# Minibinder substitutions at the RelE interface

The target was the bacterial addiction module toxin RelE.

Target sequence: MTGEFTIEYVELPNGRTPAREFVDSLDDKAAARIDAFIDRLRIYGNRMQGKFVKKLTEDIFELRVKQFDRVFRVLFFYQPGMLVVITSGFQKKTEQTPPGEITRAEQLRKLWVKYRNRYTGSQKERESILKELDL

Starting binder sequence: SPQEEELLIMFVAQDVMDYMGDPEFEKQYERLKREGLDPENEDVVVEYILNAIRKWVREEHGDEVNEEQVEKVVAAVEDDYRDYVKPLLQ

Computed backbone of the complex, before any changes:
């Protein structure tokens, strides 16, 4: 089987996972639909570009999911070795992606690149990281 | 290719979800009554609505999908209609 992607979620030093929390805040069917689209991103990768995936910045992409009259976005970035790392998600209330959501995704990307979800530092260091992220 | 077809079906199915949320779509239920069909017969209502969806797909995506693919789109959205849309119309 030629390369399926691995899906990873950005985790915070306190164990929270922003994208997972977003999906879990939704009703079961919305959550299941978003998870199904993430699974298709895992399988098809770059083939999702254009119709389901839009590039927002040099590094940040959005996965577009609709459920009836609701619109959801899942933000992510790619890493070498067939890896997709999901930063965050939100329900779109306006026609434009809020600039704060893009900034948040970039912050989460930088966090992941630096720590790779492995927080081996002191409690003081972990608290400092969380303060910098305004969490 | 089969992968390109699956992605096309997924894309058109998402557009059908937008259509089912459009106020014009709700008029299909009233048209069913005007045509003398039994609105309490669930199978009649569902088939009427699926036919409306087929017509919409042909009009909006006829350049992109053939008739076999129209049926695949309809199959992909039938459960969404039953689970999300039908309860709101009743």
């Amino acid at each position: 089987m030629t390369g399926e992607f691995t899906i990873e979620y950005v985790e915070l030093p306190n164990g929270r996972t922003p994208a997972r929390e977003f999906v879990d805040s939704l009703d079961d069917k919305a959550a299941a639909r978003i998870d199904a689209f993430i699974d298709r991103l895992r399988i098809y990768g770059n083939r999702m570009q254009g119709k389901f995936v839009k590039k927002l910045t040099e590094d940040i992409f959005e996965l577009r999911v609709k459920q009836f009259d609701r619109v959801f976005r899942v933000l992510f970035f790619y890493q070498p070795g067939m890896l997709v790392v999901i930063t965050s998600g939100f329900q779109k209330k306006t026609e434009q992606t809020p600039p704060g959501e893009i900034t948040r995704a970039e912050q989460l990307r930088k966090l992941w690149v630096k720590y790779r979800n492995r927080y081996t530092g002191s409690q003081k260091e972990r608290e400092s990281i969380l303060k910098e992220l305004d969490l | 290719s089969p992968q390109e077809e699956e992605l096309l079906i997924m894309f058109v199915a998402q557009d059908v979800m937008d259509y089912m949320g459009d106020p014009e779509f709700e008029k299909q239920y009233e048209r069913l009554k005007r045509e003398g069909l039994d609105p309490e017969n669930e199978d009649v209502v569902v088939e009427y609505i699926l036919n409306a969806i087929r017509k919409w797909v042909r009009e909006e995506h006829g350049d992109e999908v053939n008739e076999e693919q129209v049926e695949k789109v309809v199959a992909a959205v039938e459960d969404d209609y039953r689970d999300y849309v039908k309860p709101l119309l009743q």

All structures and effects on binding described here were computed from predictions of the interface, not measured.

## Helix 1 and the surroundings of target Phe68

Step 1 combined Glu6Asp and Asp22Val, and the calculation strongly favored the pair over the starting design. In helix 1, the shorter Asp6 kept the salt bridge to target Arg40 and the hydrogen bond to target Tyr44, though it no longer packed against that ring. In helix 2, Asp22 had lacked a steady partner, whereas Val22 lay against target Phe68 and Asp69, plausibly a better setting for a nonpolar group than for an acid. Binder Tyr81 also took over from Val85 at Phe68, and binder Tyr84 left target Lys29 and Gln67. This variant became the reference, the design on which further substitutions were made and judged.

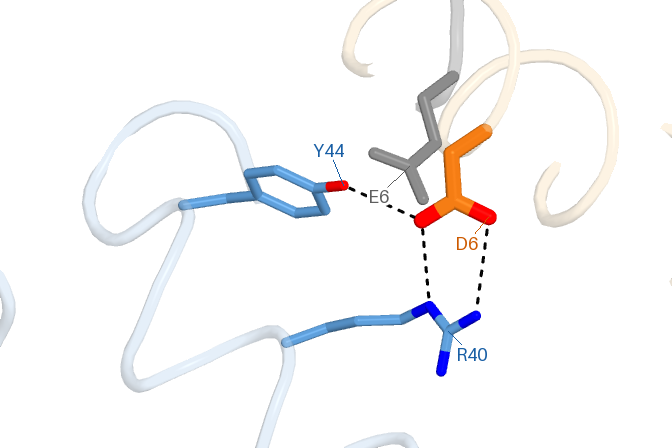
Glu6Asp with target Arg40 and Tyr44, showing the old side chain in gray, the new one in orange and target residues in blue. Dashes in these pictures mark polar contacts in a single prediction; the description keeps to bonds found in a majority of the models.

Met17Asn, in step 2, was neither favored nor disfavored, so the reference stood. Methionine had rested against target Lys66, Gln67 and Phe68. Asparagine kept only Phe68 but hydrogen-bonded to its backbone, while binder Asp80 gained a hydrogen bond to Gln67. The polar contacts may have offset the lost packing.

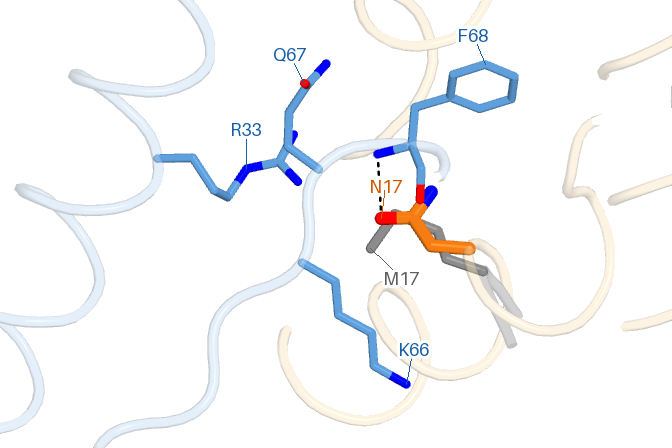
Met17Asn with target Arg33, Lys66, Gln67 and Phe68.

Step 3 paired Gly21Ser with Tyr81Met and was disfavored by the calculation; neither was kept. Binder loop position 21 only grazed target Phe68 with either residue, and Met81 in helix 4 packed against that ring as tyrosine had. Binder Met17 lost contact with target Lys66 and Gln67, a possible cost that could not be traced to either substitution alone.

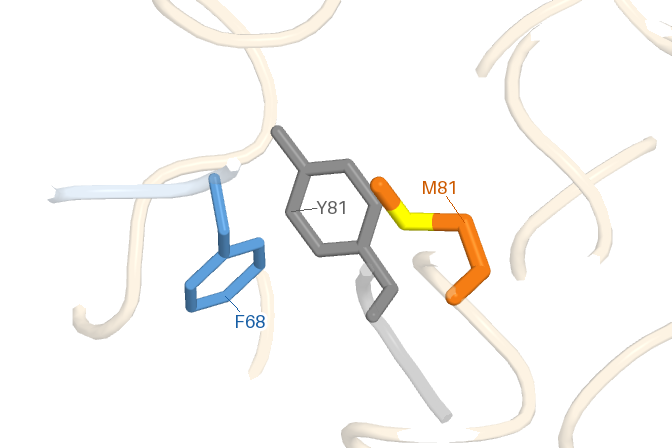
Tyr81Met with target Phe68.

In step 4, Leu7Glu was strongly disfavored and was dropped. Leucine in helix 1 had packed against target Tyr44 and Arg47, but glutamate hardly reached Tyr44, and binder Gln3 lost its hydrogen bond to Arg47. Despite the nearby positive charge, this site appeared to need a hydrophobic side chain.

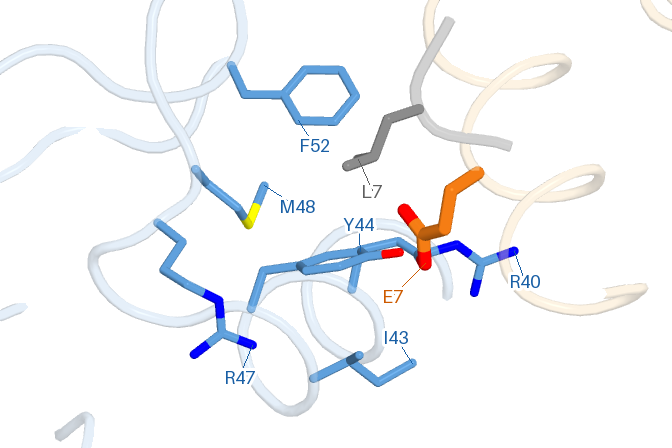
Leu7Glu among target residues including Tyr44, Arg47 and Phe52.

Tyr81Val and Tyr84Ala came together in step 5, and the calculation disfavored them. Both tyrosines had leaned on target Phe68; Ala84 still did, but Val81 only brushed it. Among other shifts, binder Met20 replaced Val22 at Phe68, and binder Gln14 lost its hydrogen bond to the backbone of target Lys66. Removing both rings probably left Phe68 less well enclosed. The reference kept its tyrosines.

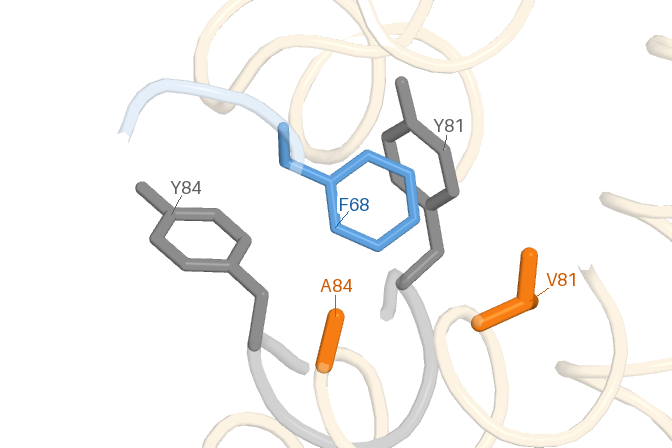
Tyr81Val and Tyr84Ala with target Phe68.

## Helix 4 and binder positions 6 and 14

Step 6, Asp79Asn, made no appreciable difference to the calculation and was not carried forward. This helix 4 aspartate had been in only glancing contact with target Lys29, and asparagine had no steady partner, suggesting that the charge contributed little.

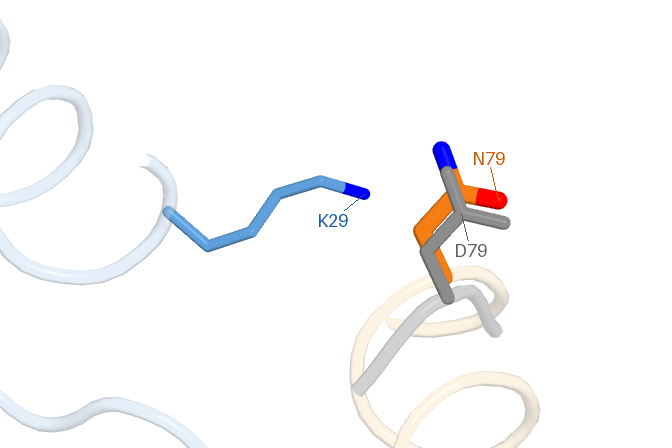
Asp79Asn with target Lys29.

Asp6Leu with Ala76Gly, step 7, was disfavored and set aside. Leu6 packed against target Tyr44 but could form neither the hydrogen bond to it nor the salt bridge to target Arg40. Gly76 gave up a faint contact with target Arg33, while binder Asp79 and Asp80 gained polar contacts with target Lys29. Either the missing acid or the flexibility of glycine within helix 4 could have been responsible.

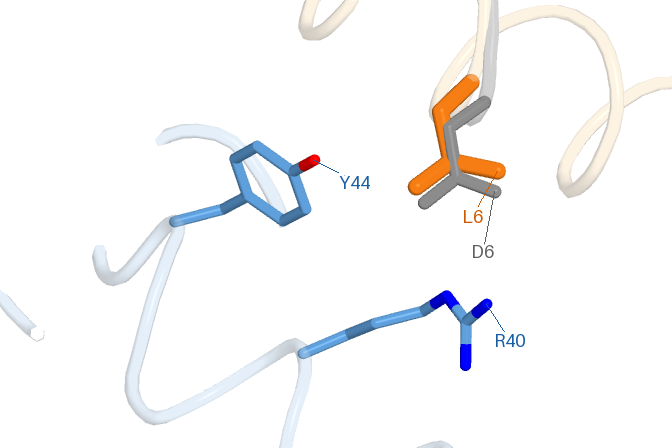
Asp6Leu with target Arg40 and Tyr44.

Step 8 introduced Gln14Met and Asp79Glu, which came out about level with the reference and were not kept. Gln14 in helix 1 had packed against target Phe37, Phe52 and Lys66 and hydrogen-bonded to the backbone of target Arg64 and Lys66. Methionine lost those bonds and exchanged Phe37 for target Lys51. New salt bridges, from binder Glu79 to target Lys29 and from binder Asp15 to Lys51, may have compensated.

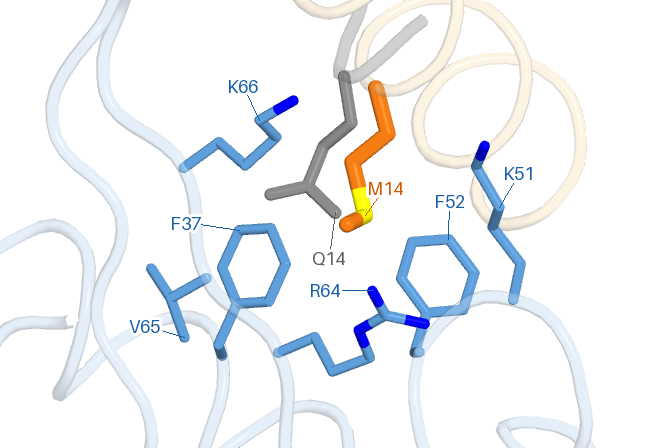
Gln14Met with target Phe37, Lys51, Phe52 and Arg64 through Lys66.

When Gln14Phe was joined by Tyr81Val in step 9, the calculation disfavored the variant, and the reference stayed. Phe14 spread across target Phe37, Lys51, Phe52, Arg64 and Lys66, but without the backbone hydrogen bonds. Binder positions 81 and 17 both lost contact with target Phe68. The broader packing apparently did not make up for these losses.

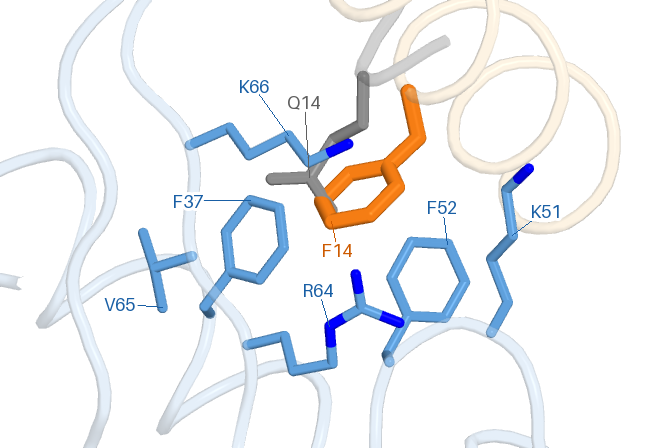
Gln14Phe with target Phe37, Lys51, Phe52 and Arg64 through Lys66.

Tyr84Val, step 10, was neutral in the calculation and was not adopted. Valine met target Phe68 as tyrosine had, so an aromatic ring seemed unnecessary at binder position 84.

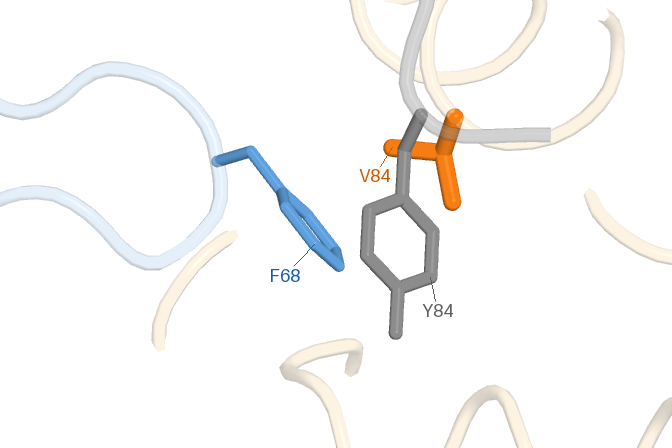
Tyr84Val with target Phe68.

Step 11, Gln14Glu plus Asp83Pro, was disfavored and left the reference unchanged. Glu14 formed a salt bridge with target Lys66 but lost the backbone hydrogen bonds and the contact with target Phe37. Pro83 removed a salt bridge to target Lys29 and, having no backbone NH, may also have strained helix 4. The two effects could not be separated.

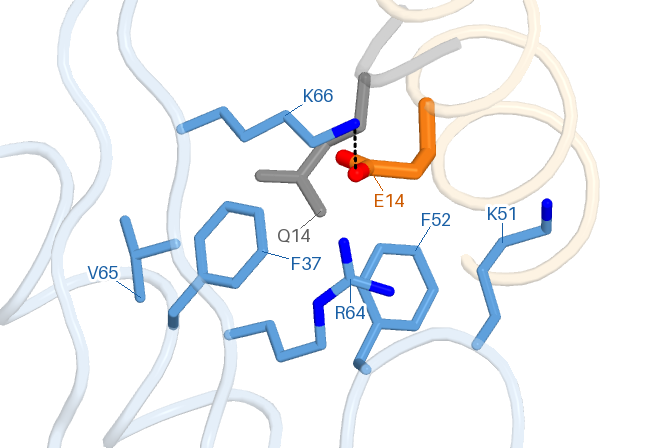
Gln14Glu with target Phe37, Lys51, Phe52 and Arg64 through Lys66.

## Target Arg33 and the stretch from Lys66 to Phe68

In step 12, Met17Leu was favored by the calculation and entered the reference. Where methionine had reached target Lys66, Gln67 and Phe68, leucine touched only Lys66. Binder Asp80, however, now packed against Phe68 and hydrogen-bonded to its backbone. The more compact leucine may have let this target loop settle against helix 4.

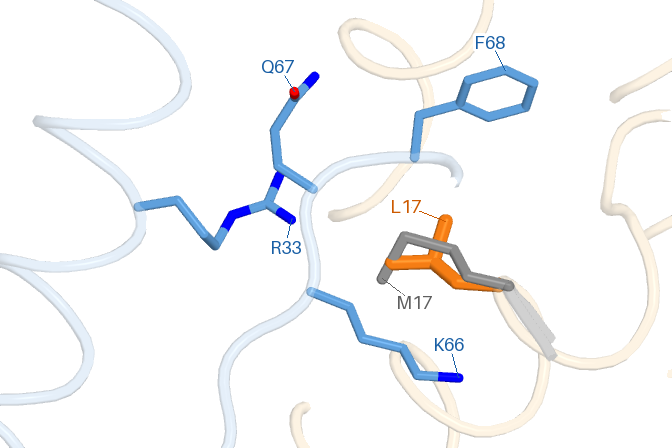
Met17Leu with target Arg33, Lys66, Gln67 and Phe68.

Asp80Glu followed in step 13; it was strongly disfavored and was discarded. Glutamate preserved the salt bridge to target Arg33 and the hydrogen bond to the backbone of target Phe68. Its packing moved from Phe68 to target Gln67, where it also made a hydrogen bond. The extra length may have fitted poorly, but the contacts did not explain so large an effect.

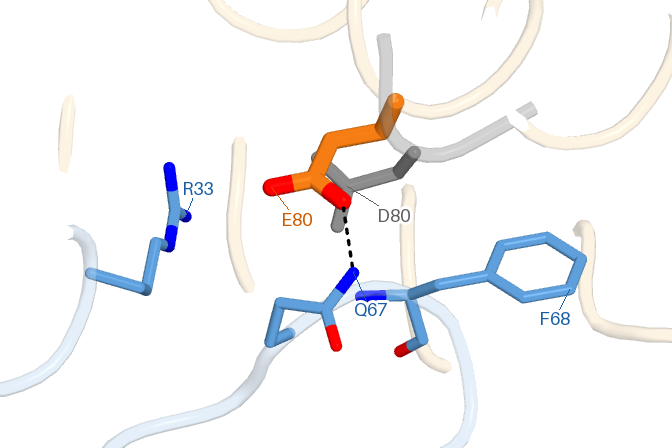
Asp80Glu with target Arg33, Gln67 and Phe68.

Step 14 combined Asp18Gln and Asp80Met, which the calculation disfavored by a wide margin. Gln18 in helix 1 stayed against target Lys66 without the salt bridge. Met80 lay on target Gln67 and Phe68 but lost the backbone hydrogen bond and the salt bridge to target Arg33. Removing the partners of these basic residues was the likely cost, in unknown proportions. Both aspartates were retained.

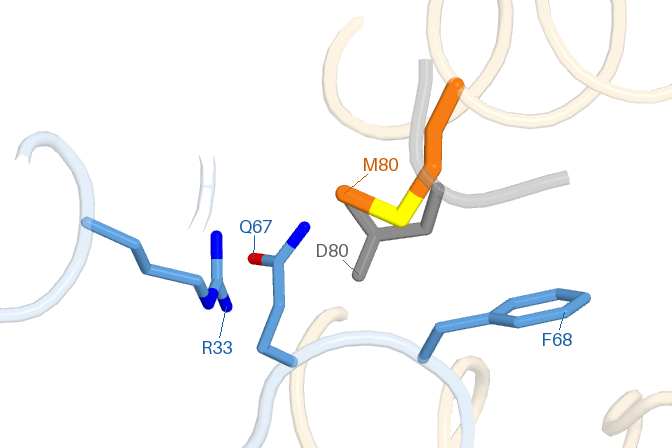
Asp80Met with target Arg33, Gln67 and Phe68.

## The N-terminal part of helix 1

Met10Trp and Phe11Gly, step 15, were favored together and gave a new reference. Tryptophan kept methionine's contacts with target Phe37, Arg40 and Phe52 and extended to target Arg33, while glycine largely gave up phenylalanine's contact with target Lys51. Elsewhere on the binder, Asp15 formed a salt bridge with Lys51, Leu7 reached Phe52 and Leu17 met target Phe68. Removing one ring may have made room for the other, but neither substitution was tested alone.

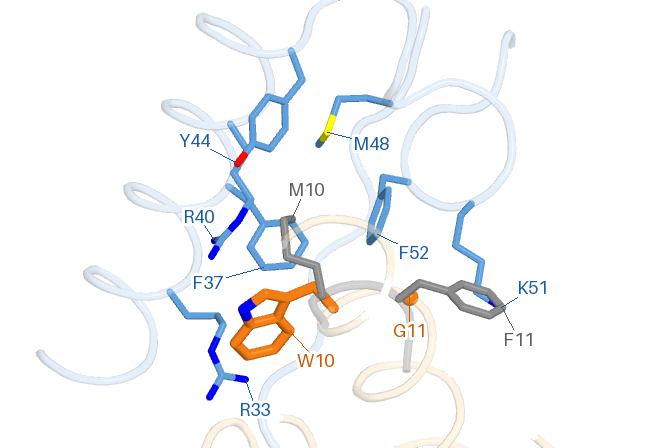
Met10Trp and Phe11Gly among target residues including Arg33, Phe37, Arg40, Lys51 and Phe52.

With Gln3Glu in step 16, the calculation showed no preference, and glutamine stayed. Glutamate still lay against target Tyr44 and packed against target Arg47 instead of hydrogen-bonding to it. The added charge produced no salt bridge.

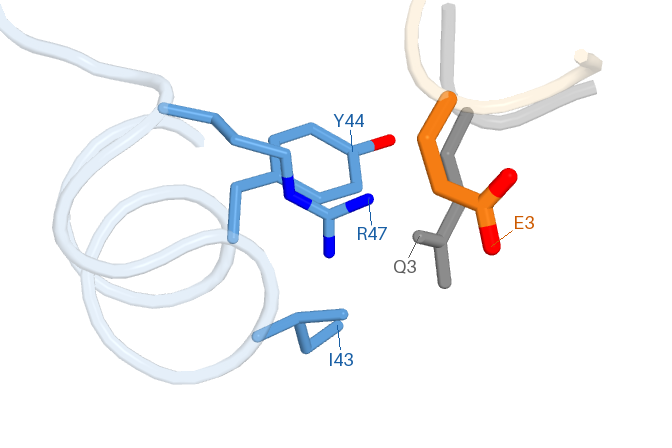
Gln3Glu with target Ile43, Tyr44 and Arg47.

Step 17, Asp6Glu, restored the starting residue and was disfavored, so aspartate remained. Both acids formed a salt bridge with target Arg40, and both hydrogen-bonded to and packed against target Tyr44, leaving the difference unexplained by contacts. This single substitution did show a computed preference for the shorter acid, at least in this background.

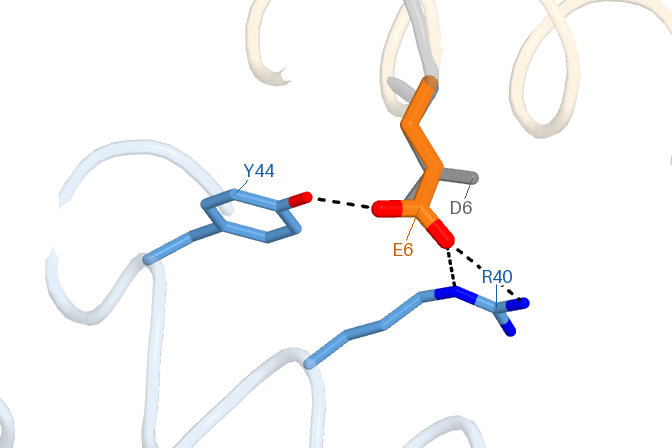
Asp6Glu with target Arg40 and Tyr44.

## The whole interface

The best design was the reference from step 15, carrying Glu6Asp, Met10Trp, Phe11Gly, Met17Leu and Asp22Val. The calculation strongly favored it over the start, and its interface was predicted with confidence.

Final binder sequence: SPQEEDLLIWGVAQDVLDYMGVPEFEKQYERLKREGLDPENEDVVVEYILNAIRKWVREEHGDEVNEEQVEKVVAAVEDDYRDYVKPLLQ

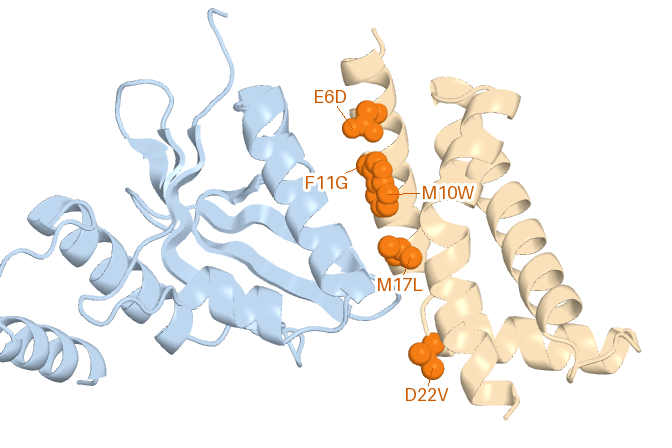
The final complex, with the target in pale blue, the binder in pale orange and side chains that differ from the start as orange spheres.

Overall, the predictions favored a binder that covered RelE's aromatic residues and met its basic ones with well-placed acids. The nonpolar contacts came from binder Leu7 on target Tyr44, binder Trp10 (introduced with Gly11) on target Phe37 and Phe52, and binder Leu17, Val22 and Tyr81 around target Phe68. Binder Asp6 and Asp80 paired with target Arg40 and Arg33, and aspartate was preferred to glutamate at both. Binder Asp15, Asp18 and Asp83 paired with target Lys51, Lys66 and Lys29, and binder Gln14 hydrogen-bonded to the target backbone, although their separate contributions were not isolated.

Binder positions 3, 79 and 84 tolerated some change. The predictions argued most clearly against an acid at position 7 or a longer side chain at 80. On the weaker evidence of paired substitutions, they also argued against replacing Tyr81, removing the salt-bridging aspartates at 6, 18 or 83, and putting glycine or proline into helix 4.